Target, a KTSC domain-containing protein from Flavobacteriaceae: MKAMRWVTYPLSQPEESGLYVVNFKTHNVYMTVLSFFDKNTKKWYDSNDREKLIEGINAFNPFKITYYVHP

Starting binder, a 126-residue nanobody: EVQLVESGGGVVQPGGSLRLSCAASGFTFGDTIDYWYRQAAGIERELIASINSFGSTNYVDSVKGRFTISRDNSENTMYLQMNSLRAEDTGLYYCARLIIIFEDDETPDARAYRYWGQGTLVTVSS

Here is the predicted structure of the unmutated complex.
């Protein structure tokens, strides 16, 4: 089983816009979620609401999510 | 297909406790992250707790120290222990599972599957 790989953000950035698994920290909260990165604005958005920013991204998995199912 | 079923909700007085369960059925490959969300009337569903495939847990500030997420992999069930309940904890509680499968053969990418339970109601009232 492959381990989840983390790359430090913003030291490294995704090369493509898309969904990624990310880690964020706000105050004392750490959460791993899906987030959409827009390479043109260099901002991260909620996976379900492209108008809702997610701040505090400190790492992401470089594997882009190319297939996403939420029944 | 994965199905999630929550149970354990009910009516409790402020300061009381409840333990929610989320039983999962179906077979899972890949890395999983399990979550609890809650939704109060008129508010968007909010993430409150998570537990990853290594057992690491995280909480939002409003529940930290009062709520504990845990998982029993042998029973494919996760739990939310809720202590020191307050009126503002009232809402519909959902479990969720995110399954991620990494594909690194020809093109490194990943597939994500998110599943939701149908919710269990928690009411905290005096």
């Amino acid at each position: 089983m492959k381990a989840m790989r983390w790359v430090t953000y913003p030291l490294s950035q995704p090369e493509e816009s898309g969904l990624y698994v990310v880690n964020f920290k706000t105050h004392n909260v750490y959460m791993t979620v899906l987030s959409f990165f827009d390479k043109n604005t260099k901002k991260w958005y909620d996976s379900n609401d492209r108008e809702k920013l997610i701040e505090g991204i400190n790492a992401f998995n470089p594997f882009k999510i190319t297939y996403y199912v939420h029944p | 297909e994965v199905q999630l079923v929550e149970s354990g909700g009910g009516v409790v007085q402020p300061g009381g406790s409840l333990r929610l369960s989320c039983a999962a059925s179906g077979f899972t490959f890949g890395d999983t992250i399990d979550y609890w969300y809650r939704q109060a009337a008129g508010i968007e569903r909010e993430l409150i707790a998570s537990i990853n495939s290594f057992g690491s847990t995280n909480y939002v500030d409003s529940v930290k120290g009062r709520f504990t997420i845990s998982r029993d992999n042998s029973e494919n069930t996760m739990y939310l222990q809720m202590n020191s309940l307050r009126a503002e904890d009232t809402g519909l509680y959902y479990c969720a599972r995110l399954i991620i499968i990494f594909e690194d053969d020809e093109t490194p990418d990943a597939r994500a599957y998110r599943y939701w339970g149908q919710g269990t109601l928690v009411t905290v009232s005096s």

All structures and binding changes here are computed predictions, not measurements. Numbering is sequential along each chain and follows no antibody scheme.

The site centres on two target strands. Binder CDR3 residues A110, A112 and R114 form backbone hydrogen bonds along target K64 to V69, where a loop leads into one strand. Binder I33, Y35, L47, N58 and L98 cover the other, from target Y30 to L34. Binder D31, F102 and D104 reach the target's N-terminus.

## Variant 1

D31S + A112V + R114K is made on the starting design, the initial running best. D31 in CDR1 touches target M4, A112 nestles among target L34, I65 and Y68, and R114 bonds to the backbone of target V69. In comparison to the running best, this binder shows a predicted loss of affinity.

No reliable bound structure emerges. Branched valine may crowd the space around position 112, but the three edits cannot be separated.

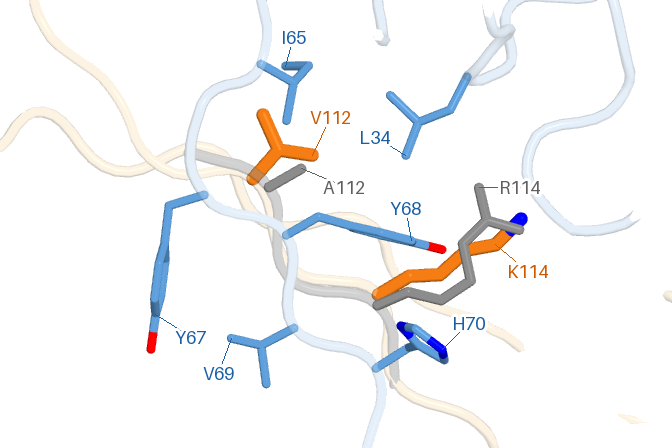
A112V + R114K laid onto the earlier pose near target L34, I65 and Y68, with old side chains gray, new ones orange and target residues blue. Each close-up shows one of several predicted models, with close polar atoms joined by dashes; the text counts only contacts that most of the models share.

## Variant 2

D31Y + R114K again replaces the aspartate beside target M4 and the arginine paired with target V69. The modeled complex suggests that these edits greatly tighten binding, and the variant becomes the running best.

Y31 still touches target M4, while K114 keeps the backbone bond and adds contact with target Y68. Binder F54 gains target A3, and binder N58 loses its hydrogen bond to target Y30. An aromatic ring plausibly suits methionine better than a carboxylate does, though either edit could account for the gain.

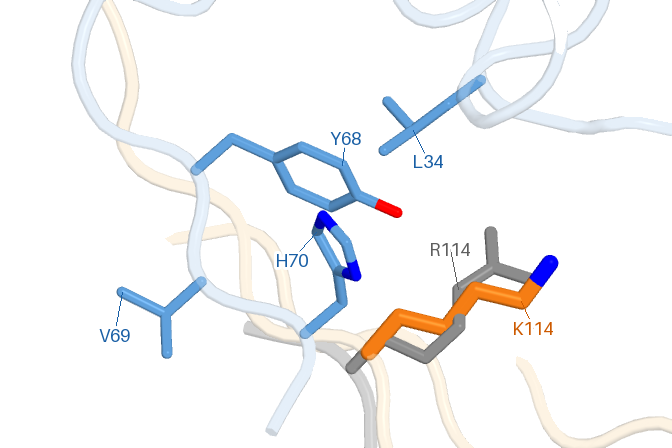
R114K beside target L34, Y68, V69 and H70.

## Variant 3

R111P + K114M changes two CDR3 residues that rest against target Y67 and Y68, respectively. Under these edits, predicted affinity goes down sharply.

The binder cannot be placed with confidence. Proline restricts the backbone and may distort the segment that pairs with the target strand.

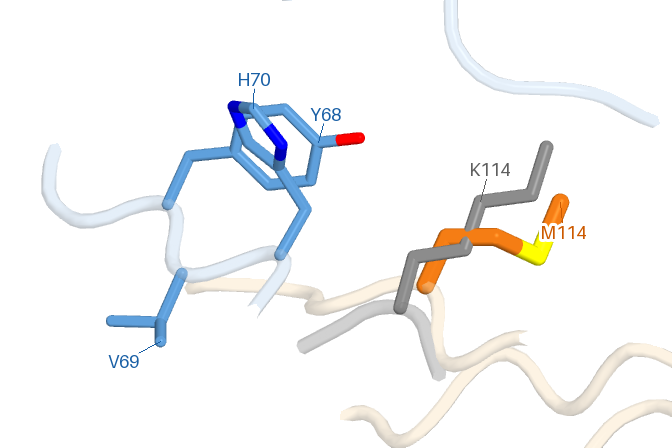
K114M laid onto the earlier pose, near target Y68, V69 and H70.

## Variant 4

In A110E + R111V, the outgoing alanine bonds to the backbone of target K64 and T66, and the arginine lies against target Y67. Given these edits, the variant is expected to fall far short of the running best in binding.

Its contacts are unresolved. Glutamate would bring charge near nonpolar target F63 and I65, and valine may be too short to cover target Y67.

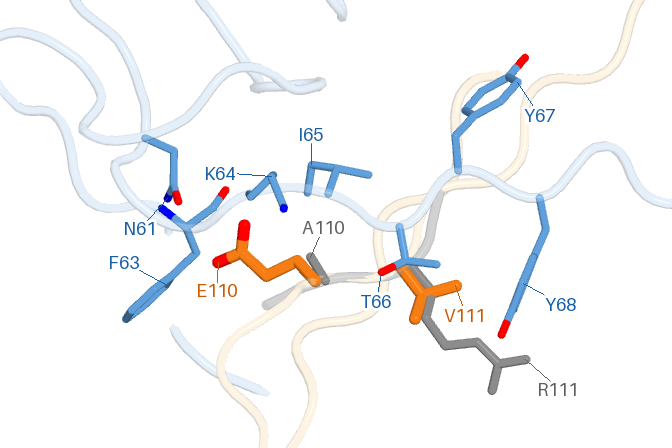
A110E + R111V with target F63, K64, I65, T66 and Y67.

## Variant 5

F102L + D109I alters CDR3 where F102 meets target M4, N61 and F63, and D109 hydrogen-bonds to target T66. Against the target, this variant is predicted to perform far worse than the running best.

L102 finds no lasting contact, and I109 only grazes target T66. Binder A110 loses its bond to target K64, and binder F54 leaves target A3. Leucine probably cannot span the patch that the ring covers, although D109I may contribute.

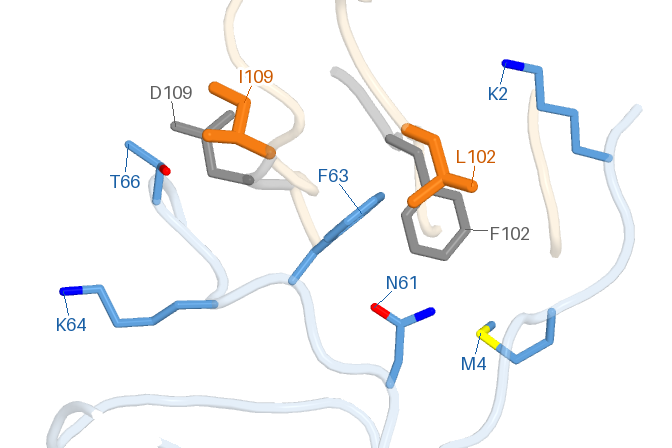
F102L + D109I near target M4, N61, F63 and T66.

## Variant 6

T32I + S56I + Y59F falls in CDR1 and CDR2. Binder T32 and S56 have no consistent target contact, and Y59 just brushes target V29 and M31. If we introduce these edits, the prediction is tighter binding, and all three carry forward.

The new residues engage the target no more than the old ones, so the contacts do not explain the gain.

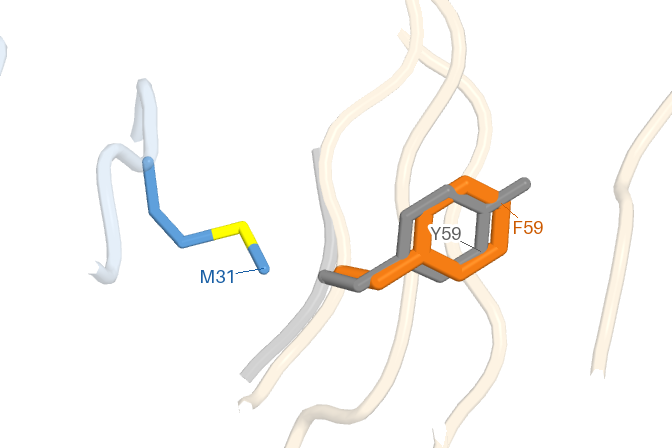
Y59F beside target M31.

## Variant 7

Y31L + N58S + A112Y spans all three CDRs. Y31 touches target M4, N58 touches target Y30 and M31, and A112 faces target L34, I65 and Y68. Compared with the running best, this binder shows a large predicted loss of affinity.

There is no dependable complex to inspect. Tyrosine likely overfills the space that alanine occupies, though the other edits may also cost contacts.

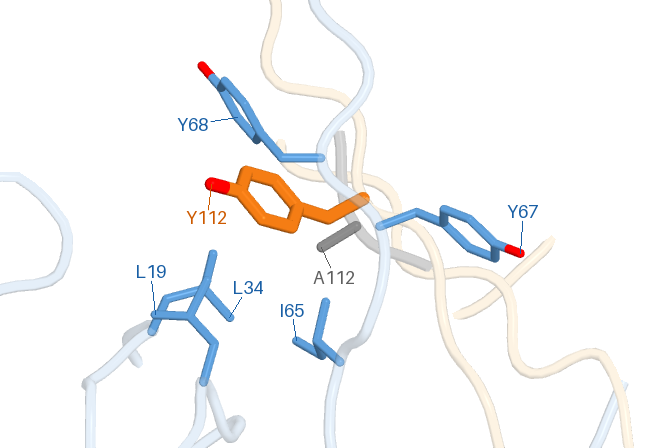
A112Y among target L19, L34, I65 and Y68.

## Variant 8

F54I + A112W replaces the CDR2 ring now lying across target M1, K2 and A3, along with the alanine bonded to the backbone of target Y67 and V69. Modeling suggests that the pair greatly loosens binding versus the running best.

The binding mode is uncertain. Making room for tryptophan at 112 would plausibly push the paired backbones apart.

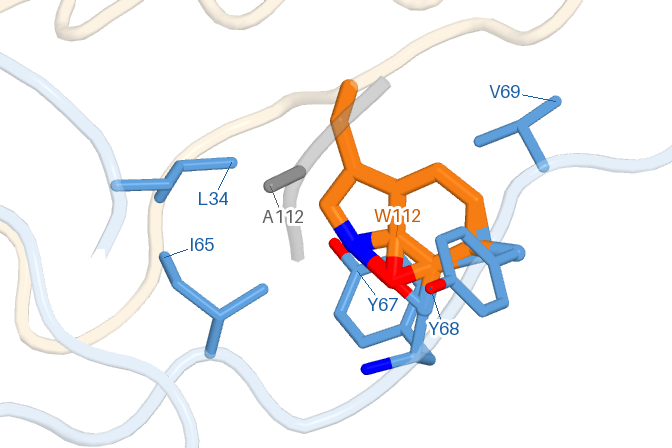
A112W with target L34, I65, Y67, Y68 and V69.

## Variant 9

L98Y + Y113R edits two CDR3 contacts, L98 against target L34 and Y113 against target Y67 and V69. Under this pair, computed affinity drops steeply.

No trustworthy placement results. Tyrosine may be too large at 98, or arginine may be a poor substitute for a ring on a largely nonpolar surface.

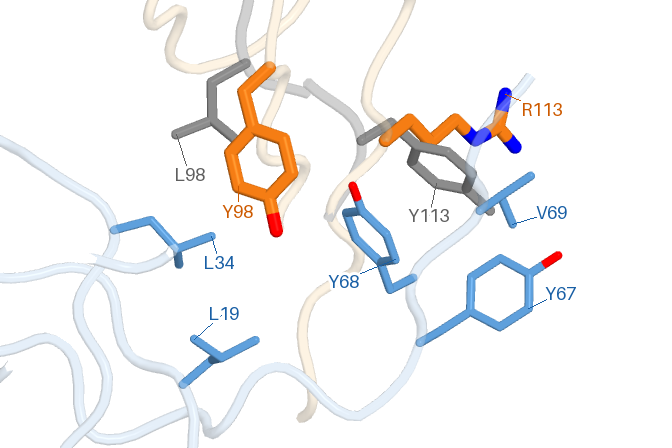
L98Y + Y113R near target L19, L34, Y67 and V69.

## Variant 10

Y31E + S53D + A112V changes the residues touching target M4, target M1 and the pocket around target I65, respectively. The variant is expected to fall well short of the running best in binding.

Its position on the target is unresolved. Two carboxylates would sit beside methionines, a likely mismatch on top of any crowding from valine.

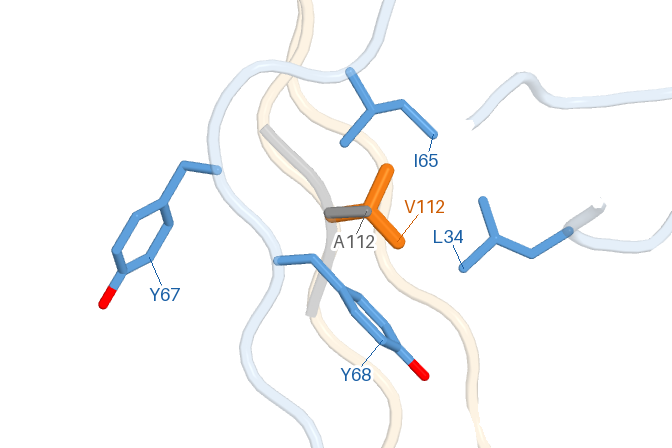
A112V among target L34, I65, Y67 and Y68.

## Variant 11

G30M + F54Y + Y115W enlarges three residues. G30 skims target M1, F54 covers target M1 to A3, and Y115 leans on target P71. Against the target, the variant performs far worse than the running best in the prediction.

M30 still only skims target M1, and W115 keeps target P71. Y54 makes faint contact with target M1 and A3, and binder S53 loses target M1. A weaker hold on the target's N-terminus may outweigh two additions, a salt bridge from binder D105 to target K2 and a hydrogen bond from binder N58 to target Y30.

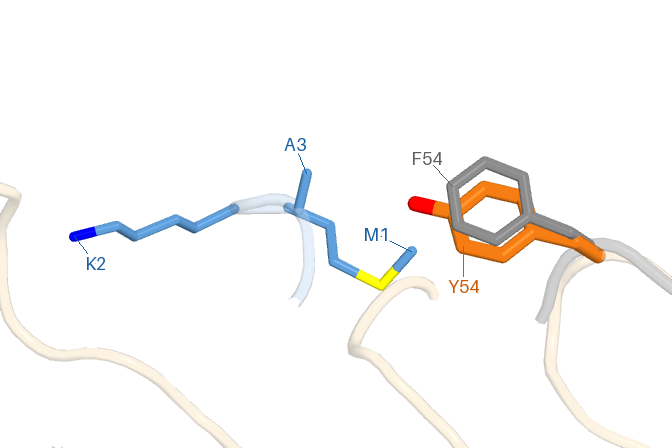
F54Y beside target M1, K2 and A3.

## Variant 12

F54D + D109V + K114M replaces the ring on target M1 to A3, the hydrogen-bond partner of target T66 and the lysine against target Y68. With these edits, predicted binding holds about steady, and the running best is retained.

D54 only grazes target K2 to M4, V109 touches target T66 without the hydrogen bond, and M114 preserves the lysine's contacts. Charge at 109 and 114 appears dispensable, though opposing effects could cancel. Tolerance of methionine here also points toward proline as the problem in variant 3.

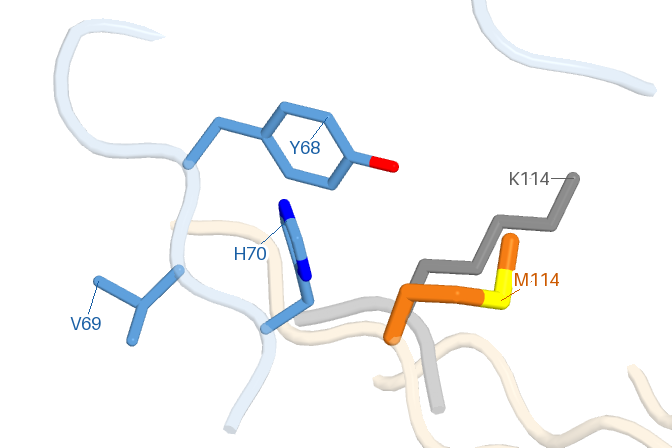
K114M beside target Y68, V69 and H70.

## Variant 13

E103L + R111W + Y115F lies within CDR3. E103 brushes target F63, R111 rests on target Y67, and Y115 meets target P71. In comparison to the running best, this binder shows a predicted gain in affinity, and all three edits carry forward.

Each new residue keeps the same partner. Binder Y35, N58 and V60 gain contacts with target V33, V29 and H27, respectively, while binder D109 loses its hydrogen bond to target T66. Less polar side chains plausibly suit the target's rings, but no single edit can be credited.

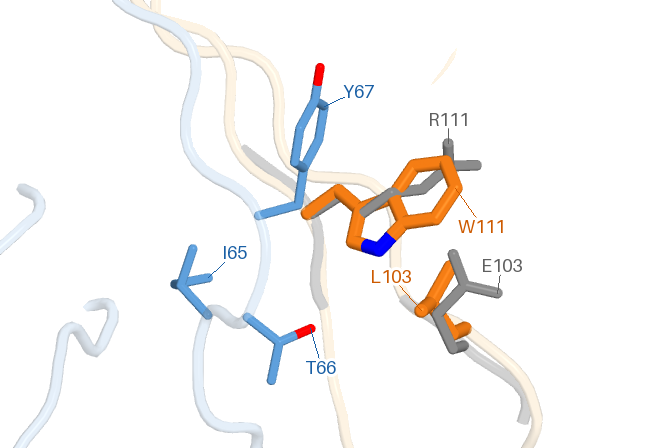
R111W + E103L near target I65, T66 and Y67.

## Variant 14

Y35R + K114R replaces a CDR1 tyrosine that bonds to the backbone of target T32 and touches target V33, plus the lysine on target Y68. Modeling suggests that these edits loosen binding severely.

No credible complex forms. Arginine at 114 is compatible with the starting interface, so suspicion falls on the charge introduced at 35, though undoing R114K may add to the loss.

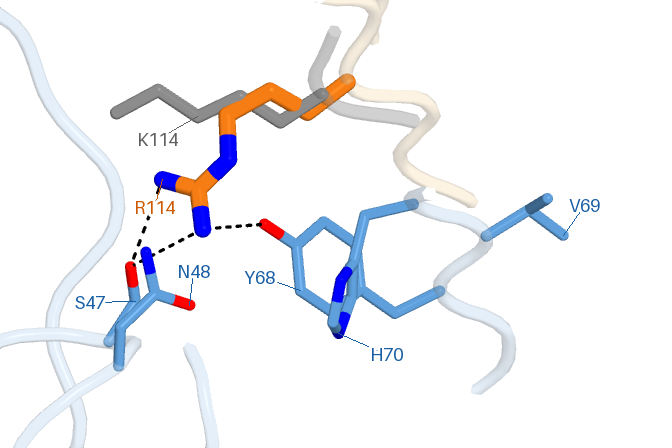
K114R near target S47, N48, Y68 and V69.

## Variant 15

In F59Y + D109V + A112M, F59 lightly contacts target V29 and M31, D109 touches target T66, and A112 faces target L34, I65 and Y68. Under these edits, predicted affinity goes far down.

The new contacts cannot be assigned. Y59 and V109 each appear in earlier intact interfaces, which makes crowding by M112 the likeliest cause, despite its flexibility.

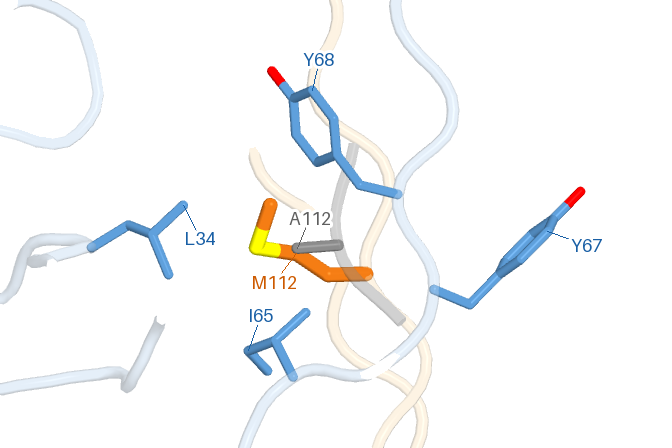
A112M among target L34, I65, Y67 and Y68.

## Variant 16

Y31M + A110Q + F115I removes the rings against target M4 and P71, and the alanine paired with target K64 and T66. Given these edits, the variant is expected to bind much more weakly than the running best.

The bound arrangement is uncertain. Glutamine, like glutamate, may be too polar beside target F63 and I65, but either missing ring could also matter.

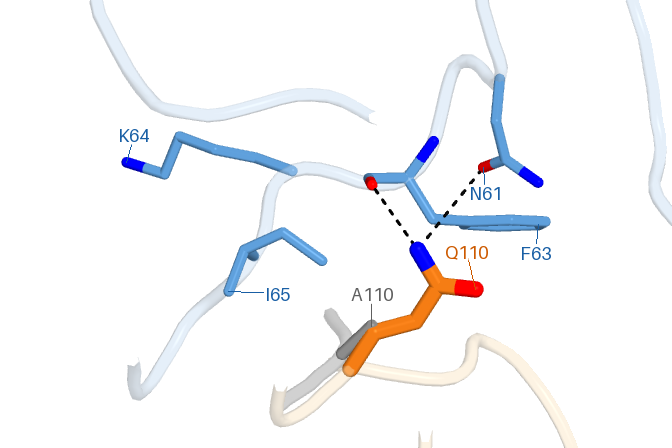
A110Q near target N61, F63, K64 and I65.

## Variant 17

Y31E + D109W + K114Y changes the partners of target M4, T66 and Y68, respectively. Against the target, this variant is predicted to perform far worse than the running best.

All three contacts persist, and binder N58 regains target Y30. However, binder S53 loses target M1, and binder F54 loses target M1 and K2. Glutamate beside target M4 may unsettle that end of the target, although the two bulky CDR3 replacements could also shift the fit.

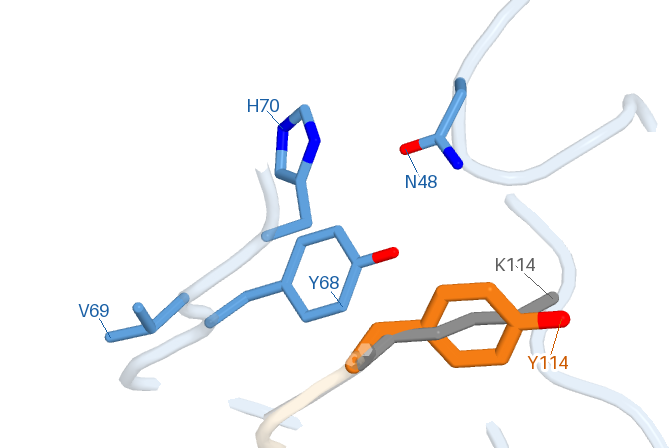
K114Y near target N48, Y68, V69 and H70.

## Variant 18

F54W + A110L + F115M edits the ring over target M1 to A3, the backbone partner of target K64 and T66, and the ring on target P71. If we introduce these edits, we expect looser binding.

L110 keeps its backbone bonds and adds contact with target F63 and I65, suggesting room for a nonpolar side chain. It may displace binder F102, however, which loses target N61 and F63 and gains target K2. Binder P108 also loses a backbone bond to target K64, W54 retains only target M1, and M115 has no stable partner.

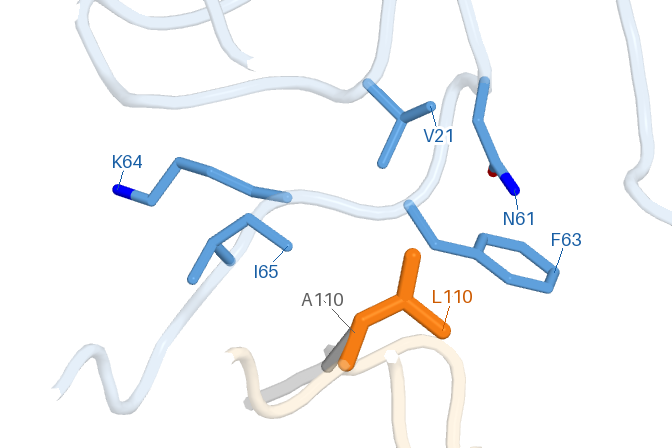
A110L among target V21, N61, F63 and I65.

## Variant 19

F54D + F115Y replaces the phenylalanines at the target's two ends, on M1 to A3 and on P71. Relative to the running best, this binder shows a computed loss of affinity.

D54 keeps only target A3, and Y115 scarcely reaches target P71. Binder Y35, S53 and N58 lose target V33, M1 and V29, respectively, while interactions with target Y30 and N28 return. Since variant 12 tolerates F54D, the added hydroxyl at 115 is a reasonable suspect, though the backgrounds differ.

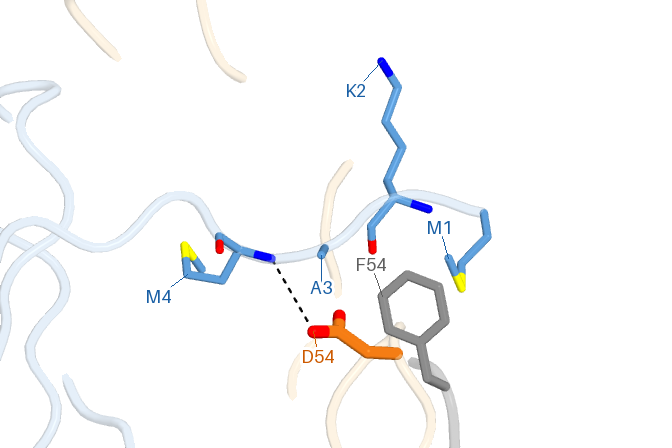
F54D beside target M1, K2, A3 and M4.

## The best design

Variant 13 is best overall, with a confidently modeled interface and far better predicted binding than the start. It carries D31Y + T32I + S56I + Y59F + E103L + R111W + R114K + Y115F.

Final binder: EVQLVESGGGVVQPGGSLRLSCAASGFTFGYIIDYWYRQAAGIERELIASINSFGITNFVDSVKGRFTISRDNSENTMYLQMNSLRAEDTGLYYCARLIIIFLDDETPDAWAYKFWGQGTLVTVSS

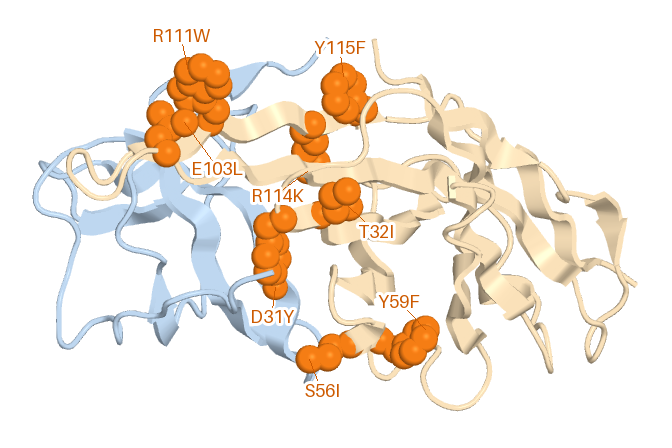
The whole final complex, with the target pale blue, the binder pale orange and side chains that differ from the start as orange spheres.

## What this target wants

The predictions favor a CDR3 whose backbone pairs with target K64 to V69 through binder positions 110, 112 and 114. The clearest side-chain preference is alanine at 112, facing target L34, I65 and Y68, since every variant with a larger residue there lacks a reliable complex. Alanine is also favored at 110. Lysine is the best-supported choice at 114, although methionine appears tolerated.

Around this segment, the favored side chains are largely aromatic or nonpolar. Binder W111 and Y113 cover target Y67, binder F115 meets target P71, and binder F102 bridges target M4, N61 and F63. Binder Y35 and L98 hold the strand at target T32 to L34. Binder Y31 and F54 cover the target's N-terminus, though the ring at 54 is not always needed.

Because every edit comes with others, these preferences remain inferences. The predictions argue against bulk at binder position 112, proline at 111, long polar side chains at 110, loss of the ring at 102, and charge at 31, 35 or 113.